# A helical minibinder on major sperm protein

Our surface lies on the major sperm protein of Spiruromorpha nematodes. The binder covers a patch of strands and loops rich in leucine, valine and proline, bordered by the target's N-terminal segment and its polar C-terminal tail.

Here is the target: MAKVPAVKLRDGMKMEPGLLCWHVSGGIQKLFLTNQSKERRAIKIKCSDNRLYRVSSVFNILEPGETIGIDIVRQNGGSKPDKMLFLWTKAEKSDTNASKLFDKFSSYPMLVLPLIVNNPTD

And here is the starting binder, with 80 residues and four helices: GLTDKELAMYLVLKFMSIDAEKKTDDEIIKELYDFYKELRKENGKAPEKTDKQKLDIVKQVFFIMYDVYKKDPAAVKNIN

Predicted complex (target, then binder):
């Protein structure tokens, strides 16, 4: 129980932390995503509520070994659970625009970030 | 001790250890709640929460994780 969980879920992608807690008033929190694989990867971030949450960069390209920080902003809003999905796919050396590598009819490996709310109710 | 966020992250790991295919929603929630309650009791730095607040956190984690699990189990499994 002393060990803080680090969410390293699949195929050399690491996400830290593995969950975010919010207050209904909102705020800003940072997430770190690391590409521990040997391949260059394009990342797409999806959210279950894009009006309540926004991220600093929806599309990213990560070199092997690279870590990026992603700012996540929550508006003042209702106390419901939400989630973010971090999809990835291989990027070739010539790829510079991650958004072109994701097709809505394809499936991609992903990590899940739960977004929960600390409610002050009794 | 652990923060509220760190304690909630242990709920995610606990969900992954439960054989959801053989249990009802209520059974899973109870297992998560009993685990979370004991985890918080053992952690001296955790802010105090009422039973209602604890159950609320457990239900939120359950809702998110079980919905994803039903659609894509690999997305929620811890495969270190």
């Amino acid at each position: 129980m002393a060990k803080v969980p680090a969410v390293k879920l699949r195929d050399g992608m690491k996400m830290e932390p593995g969950l975010l807690c919010w207050h209904v008033s909102g705020g800003i929190q940072k997430l770190f995503l690391t590409n521990q694989s040997k391949e260059r990867r394009a990342i797409k971030i999806k959210c279950s509520d894009n009006r309540l949450y926004r991220v600093s960069s929806v599309f990213n390209i990560l070199e092997p070994g690279e870590t990026i920080g992603i700012d996540i902003v929550r508006q003042n809003g209702g106390s419901k659970p939400d989630k973010m999905l971090f999809l990835w796919t291989k990027a070739e050396k010539s790829d510079t625009n991650a958004s072109k590598l994701f097709d809505k009819f394809s499936s991609y490996p992903m990590l899940v970030l739960p977004l929960i709310v600390n409610n002050p109710t009794d | 001790g652990l923060t509220d966020k760190e304690l909630a992250m242990y709920l995610v790991l606990k969900f992954m250890s439960i054989d959801a295919e053989k249990k009802t929603d209520d059974e899973i929630i109870k297992e998560l709640y009993d685990f979370y309650k004991e985890l918080r009791k053992e952690n001296g730095k955790a802010p105090e929460k009422t039973d209602k607040q604890k159950l609320d956190i457990v239900k939120q984690v359950f809702f998110i994780m079980y919905d994803v699990y039903k659609k894509d189990p690999a997305a929620v499994k811890n495969i270190n």

Helix 1 of the binder lies against target V4, P5 and the stretch from P17 to L20. Helix 3 crosses target P81 to K83 and follows the strand carrying V112, P114 and I116 out to the tail.

Every structure and binding outcome we discuss is a computational estimate, and nothing has been measured. Each variant carries one replacement, chosen by a script, and we compare it with the parent sequence, meaning the best design so far. Only a replacement that improves on the parent is carried forward.

## Around the target's last strand and tail

We begin with K49A, and the predicted grip on the target loosens sharply. Binder K49 sits in the loop before helix 3 and hydrogen bonds to target N118. Alanine has neither the reach nor the amino group for that, and the variant cannot be placed reliably on the target. The lost bond may contribute, but so may the lost charge or a change in the loop.

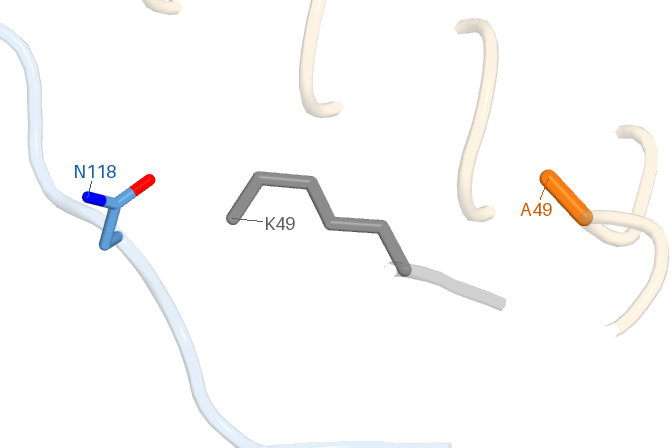
K49A is laid onto the parent's pose near target N118, with the old side chain gray, the new one orange and target residues blue. In every panel, a dashed line is a polar contact in that particular model; the text counts only contacts that most of the models share.

Versus the parent sequence, the F35M variant is predicted to be much the weaker binder. Binder F35, in helix 2, has no consistent contact with the target, yet with methionine there the docking becomes uncertain. The contacts do not explain this, though the ring may help hold the binder's helices together.

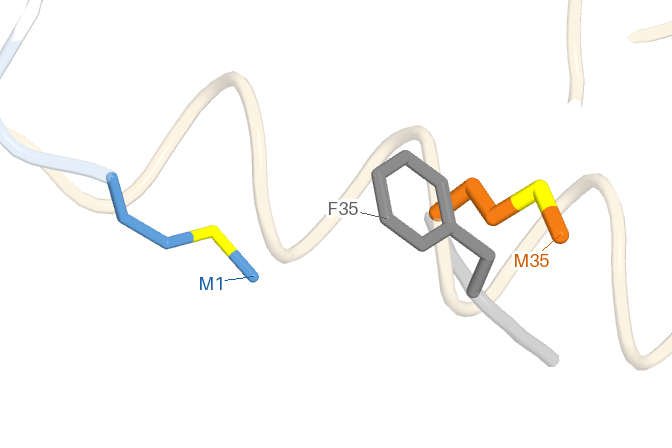
F35M is superimposed on the parent's pose, with target M1 drawn.

After Q53E, computed binding deteriorates severely. Binder Q53, on helix 3, hydrogen bonds to the backbone of target P120, while the glutamate variant finds no convincing position. Glutamate has almost the same shape, but it is charged and cannot donate a hydrogen bond to a backbone carbonyl, which is plausibly the trouble.

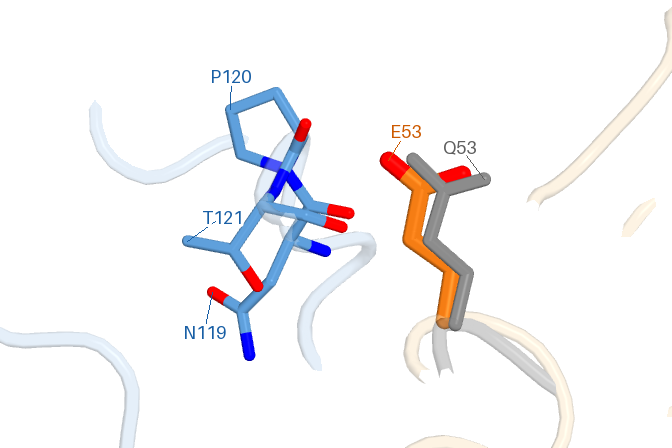
Q53E is laid onto the parent's pose beside target N119, P120 and T121.

With Q60M, the modelled grip loosens greatly. In the middle of helix 3, binder Q60 rests against target P81 and I116 and hydrogen bonds to the backbone of V117. Methionine offers similar length without the amide, and the arrangement of the complex becomes doubtful. I infer that the polar tip matters here.

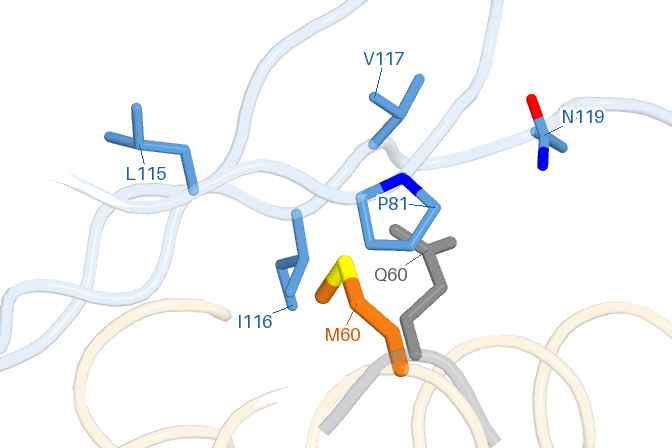
Q60M appears on the parent's pose among target P81, L115, I116, V117 and N119.

## Beside the target's N-terminal segment

Against the parent sequence, M16F is expected to be the weaker binder. Binder M16, on helix 1, only grazes target L9, and phenylalanine finds no lasting partner. Elsewhere, binder Y10 gains packing against target K3, while binder K5 loses target L20. The ring seems to add hydrophobic bulk where the target has no use for it.

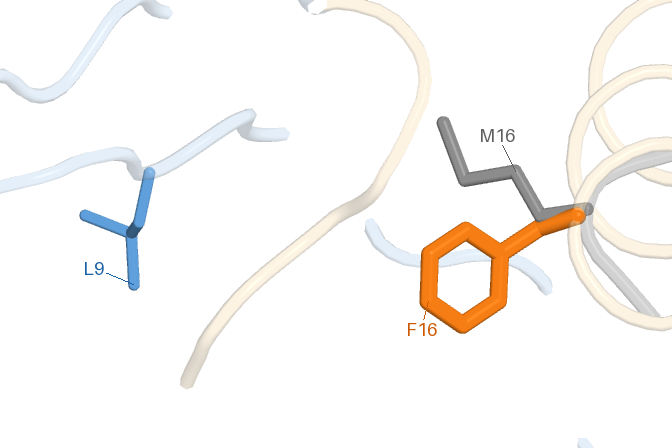
M16F is shown with target L9.

Predicted binding deteriorates steeply after Y10V. Binder Y10, also on helix 1, leans on target P5 and hydrogen bonds to the backbone of K3. With valine, no dependable binding mode emerges. Aromatic rings sit well against proline, and a short, branched side chain probably cannot span the same gap.

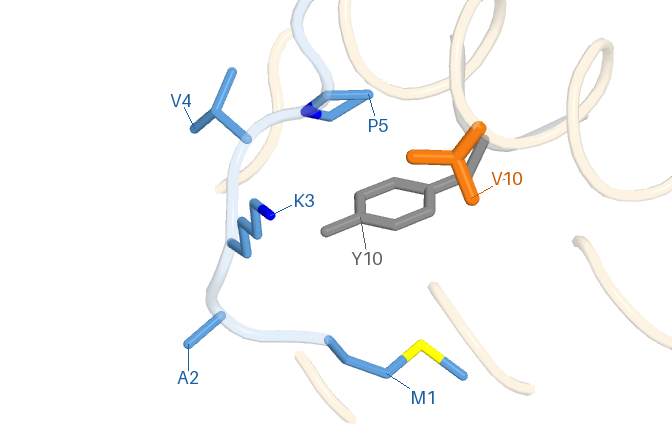
Y10V is laid onto the parent's pose alongside target M1 through P5.

The computed grip of the A74E variant neither tightens nor loosens. Binder A74, on helix 4, just brushes target R10, and so does glutamate. You might expect opposite charges to pair, but no salt bridge appears, and the parent keeps its alanine.

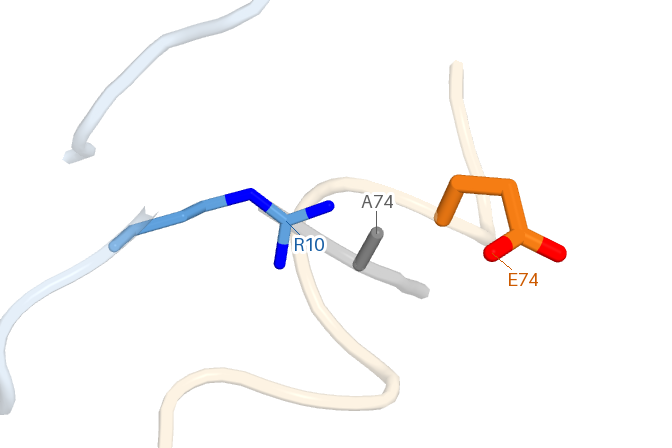
A74E is shown next to target R10.

## Across the helical face and behind it

Versus the parent sequence, Q60L is predicted to bind far more weakly. Leucine could in principle cover target P81 and I116 as binder Q60 does, but it cannot hydrogen bond to the backbone of target V117, and the variant's placement is unreliable. Methionine and leucine now both suggest that hydrophobic contact is no substitute for the amide.

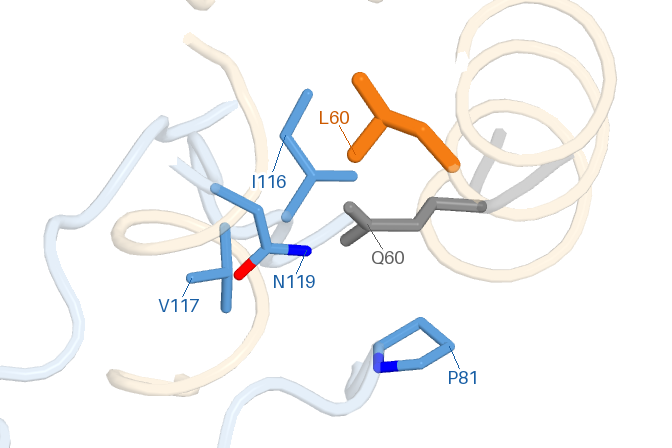
Q60L is superimposed on the parent's pose with target P81, I116, V117 and N119.

Modelled binding deteriorates after L39Q. Binder L39 belongs to helix 2 and makes no sustained contact with the target, but glutamine leaves the docking in doubt. With no interface contact to account for this, my guess is that a polar group disturbs the binder's own packing.

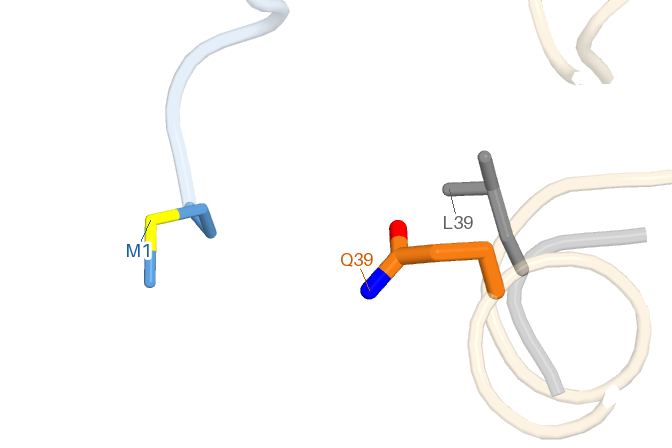
L39Q is shown with target M1.

With Q53F, the predicted grip loosens. Phenylalanine lies against target P120, giving up glutamine's hydrogen bond to that residue's backbone. Helix 1 changes too: binder D4 meets target N118, but binder K5 leaves target L19 and L20, and binder Y10 leaves target P5. The loss is smaller than with glutamate, perhaps because the ring's packing partly repays the missing bond.

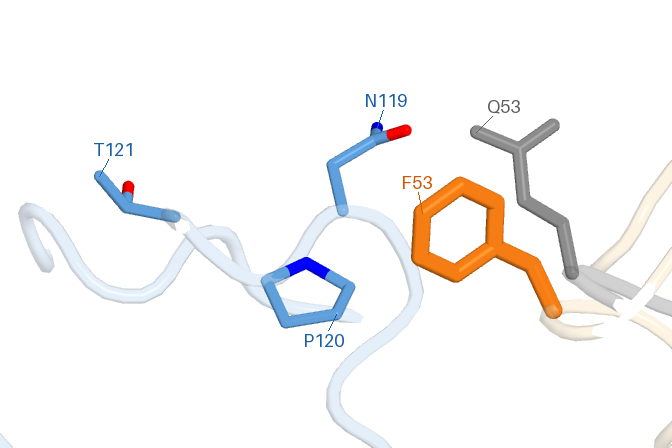
Q53F is shown beside target N119, P120 and T121.

Compared with the parent sequence, V61L is expected to be a far weaker binder. Binder V61, on helix 3, lightly touches target L19 and I116, and with leucine the complex has no trustworthy arrangement. Such light contacts hardly explain so large an effect, but there may be no room for a longer, differently branched side chain.

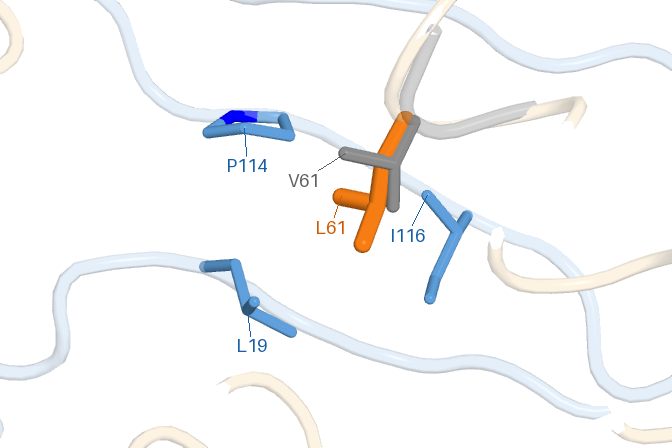
V61L is shown with target L19, P114 and I116.

After I64Y, computed binding deteriorates badly. Binder I64, on helix 3, nestles among target P81, D82, K83 and P114, whereas the tyrosine variant fails to settle in a clear position. A compact aliphatic group suits a site lined by prolines, and a large ring with a hydroxyl probably overfills it.

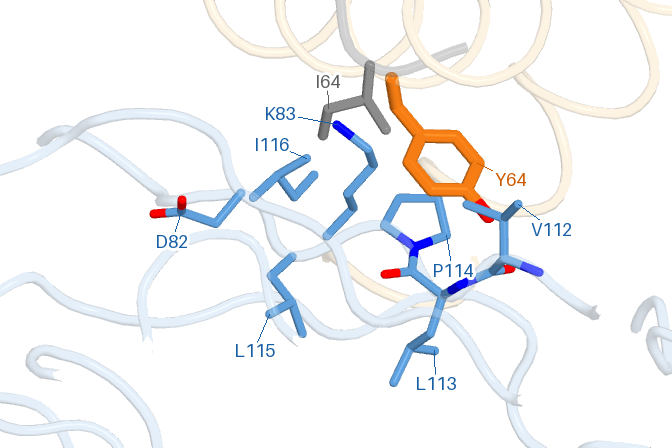
I64Y is laid onto the parent's pose among target D82, K83 and V112 through I116.

The modelled grip of D56S is neither tighter nor looser, so aspartate stays. Binder D56, on helix 3, hydrogen bonds to target N119, while serine merely skims P120. Binder K5 also loses target L19 and L20, and binder K49 loses its bond to target N118. Notice that this last bond can go at little apparent cost, so its loss alone is unlikely to explain K49A.

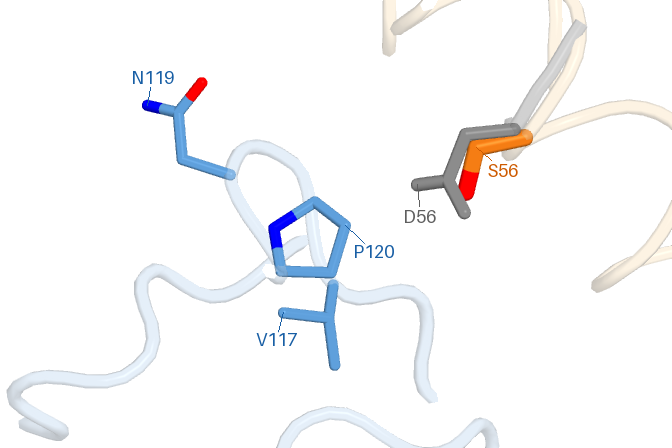
D56S is shown near target V117, N119 and P120.

Versus the parent sequence, F63L is predicted to be about as good a binder, and it is not carried forward. Both side chains reach from helix 3 to target P81, which suggests that this contact needs no aromatic ring. Binder D4 gains target N118, while binder K5 loses target L19 and L20, and binder E6 loses target V4.

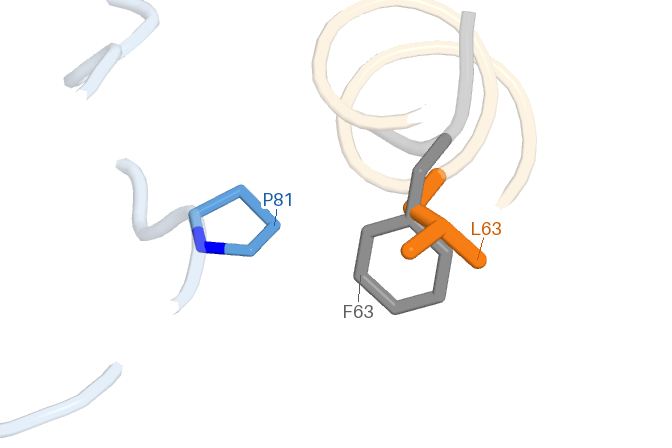
F63L is shown against target P81.

## Helix 1 and the rim of the site

Expected binding deteriorates heavily after Y10I. Binder Y10's contacts with target P5 and the K3 backbone give way to an uncertain docking. Isoleucine is larger than valine, yet it fares similarly, so hydrophobicity without tyrosine's reach and flat ring appears insufficient.

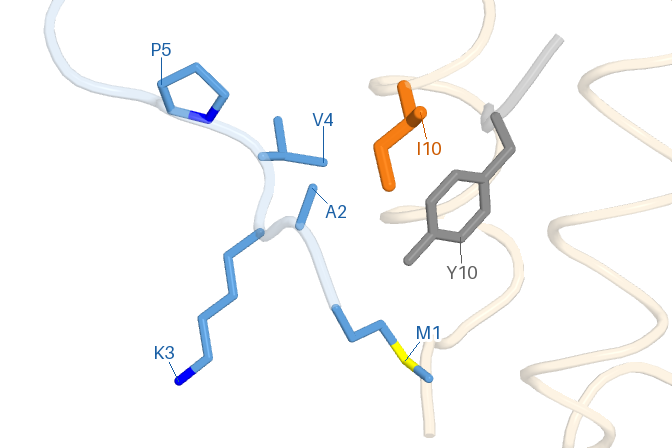
Y10I appears on the parent's pose beside target M1 through P5.

With K5Q, the predicted grip tightens greatly, and this variant becomes the parent sequence. Binder K5, early in helix 1, lies against target L19 and L20. Glutamine keeps both, adds target C21 and hydrogen bonds to its backbone. A neutral amide can both donate and accept hydrogen bonds, which probably suits this strand better than lysine's charge does. Meanwhile, binder Y10 loses its bond to target K3, hinting that tyrosine's value lies more in its ring.

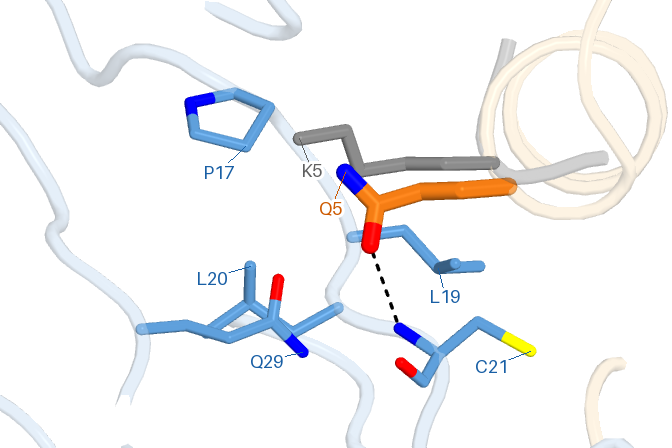
K5Q is shown with target P17, L19, L20, C21 and Q29.

Versus this new parent, D4P is computed to be much the weaker binder. Here binder D4 hydrogen bonds to target N118, and proline can only rest against it. Binder Q5 also loses target L19, and binder K49 loses its bond to target N118. Proline removes a polar group and constrains the backbone, which may shift the start of helix 1.

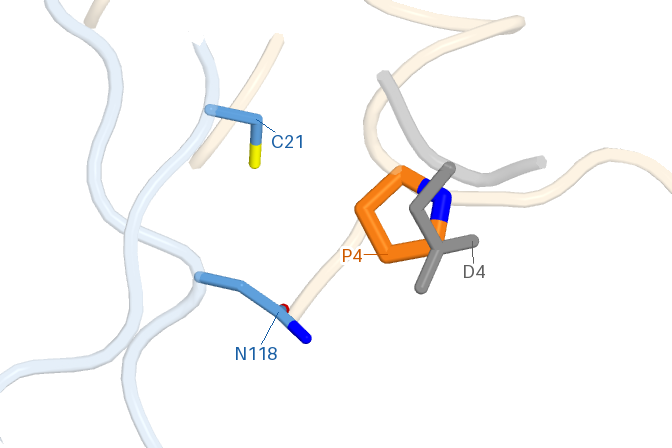
D4P is shown with target C21 and N118.

Predicted binding improves after M16Q, which joins K5Q in the parent sequence. Neither methionine nor glutamine holds a steady contact with the target here, so the contacts give us no explanation. Recall that phenylalanine was unfavorable in the earlier parent: this spot on helix 1 may be exposed enough to prefer a polar side chain.

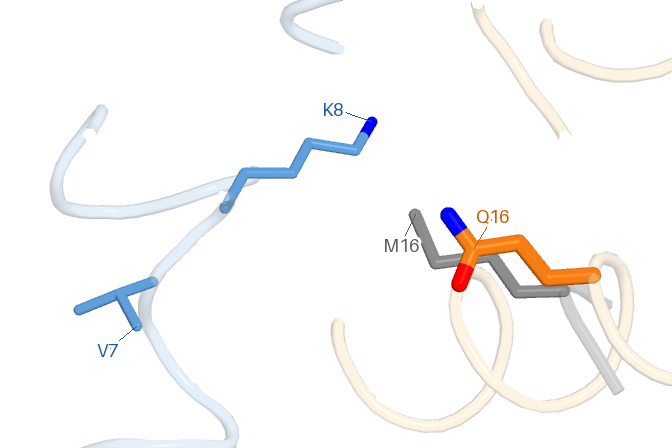
M16Q is shown with target V7 and K8.

The modelled grip of I79N neither tightens nor loosens, and isoleucine stays. In this parent, binder I79 in the C-terminal loop has no persistent partner, and asparagine makes only glancing contact with target L9, R10 and D11. Neither side chain seems to contribute much.

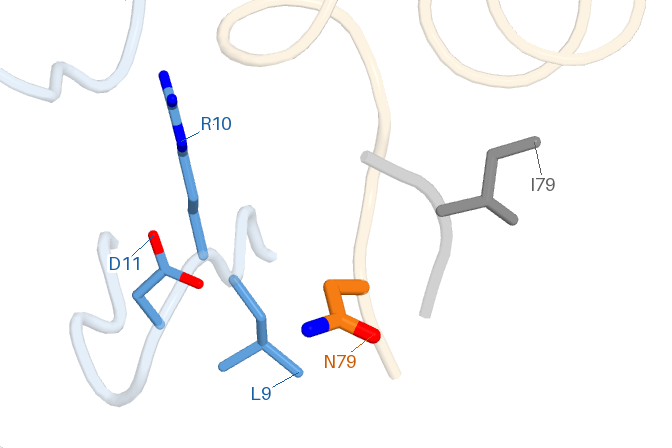
I79N is shown near target L9, R10 and D11.

## The whole interface

The best design carries K5Q and M16Q. It is predicted to bind far better than the starting binder, and its interface is modelled with confidence.

Here is its sequence: GLTDQELAMYLVLKFQSIDAEKKTDDEIIKELYDFYKELRKENGKAPEKTDKQKLDIVKQVFFIMYDVYKKDPAAVKNIN

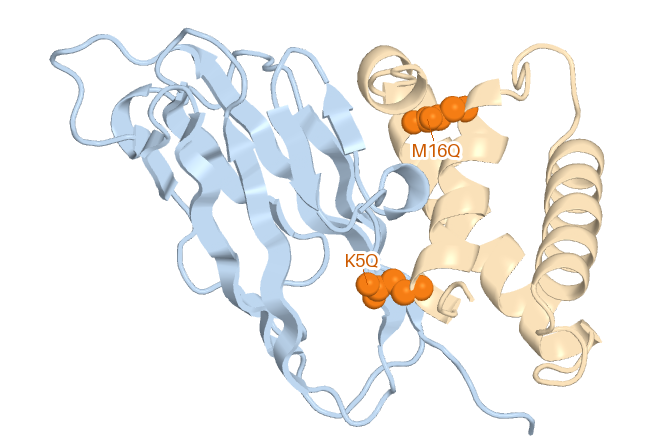
The final complex shows the target in pale blue and the binder in pale orange, with the side chains changed by K5Q and M16Q as orange spheres.

So what does this target want? The predictions favor neutral amides that reach its backbone: binder Q5 at target C21, binder Q60 at target V117, and binder Q53 at the tail, where it now bonds to the backbone of target N119 and also to T121.

They also favor closely fitted hydrophobic side chains, with binder I64 between target P81 and P114, a small valine at binder position 61, and the ring of binder Y10 on target P5. Binder D67 retains a salt bridge with target K83, though no variant tests it. In supporting roles, the predictions prefer binder D4, Q16, F35, L39 and K49, while positions 56, 63, 74 and 79 tolerate the replacements tried.

What they discourage in the binder is trading the backbone-binding amides for hydrophobic or acidic groups, adding bulk at 61 or 64, shrinking the ring at 10 to a branched chain, and putting proline at 4. They also warn against treating helix 2 as free to change simply because it makes no steady contact with the target.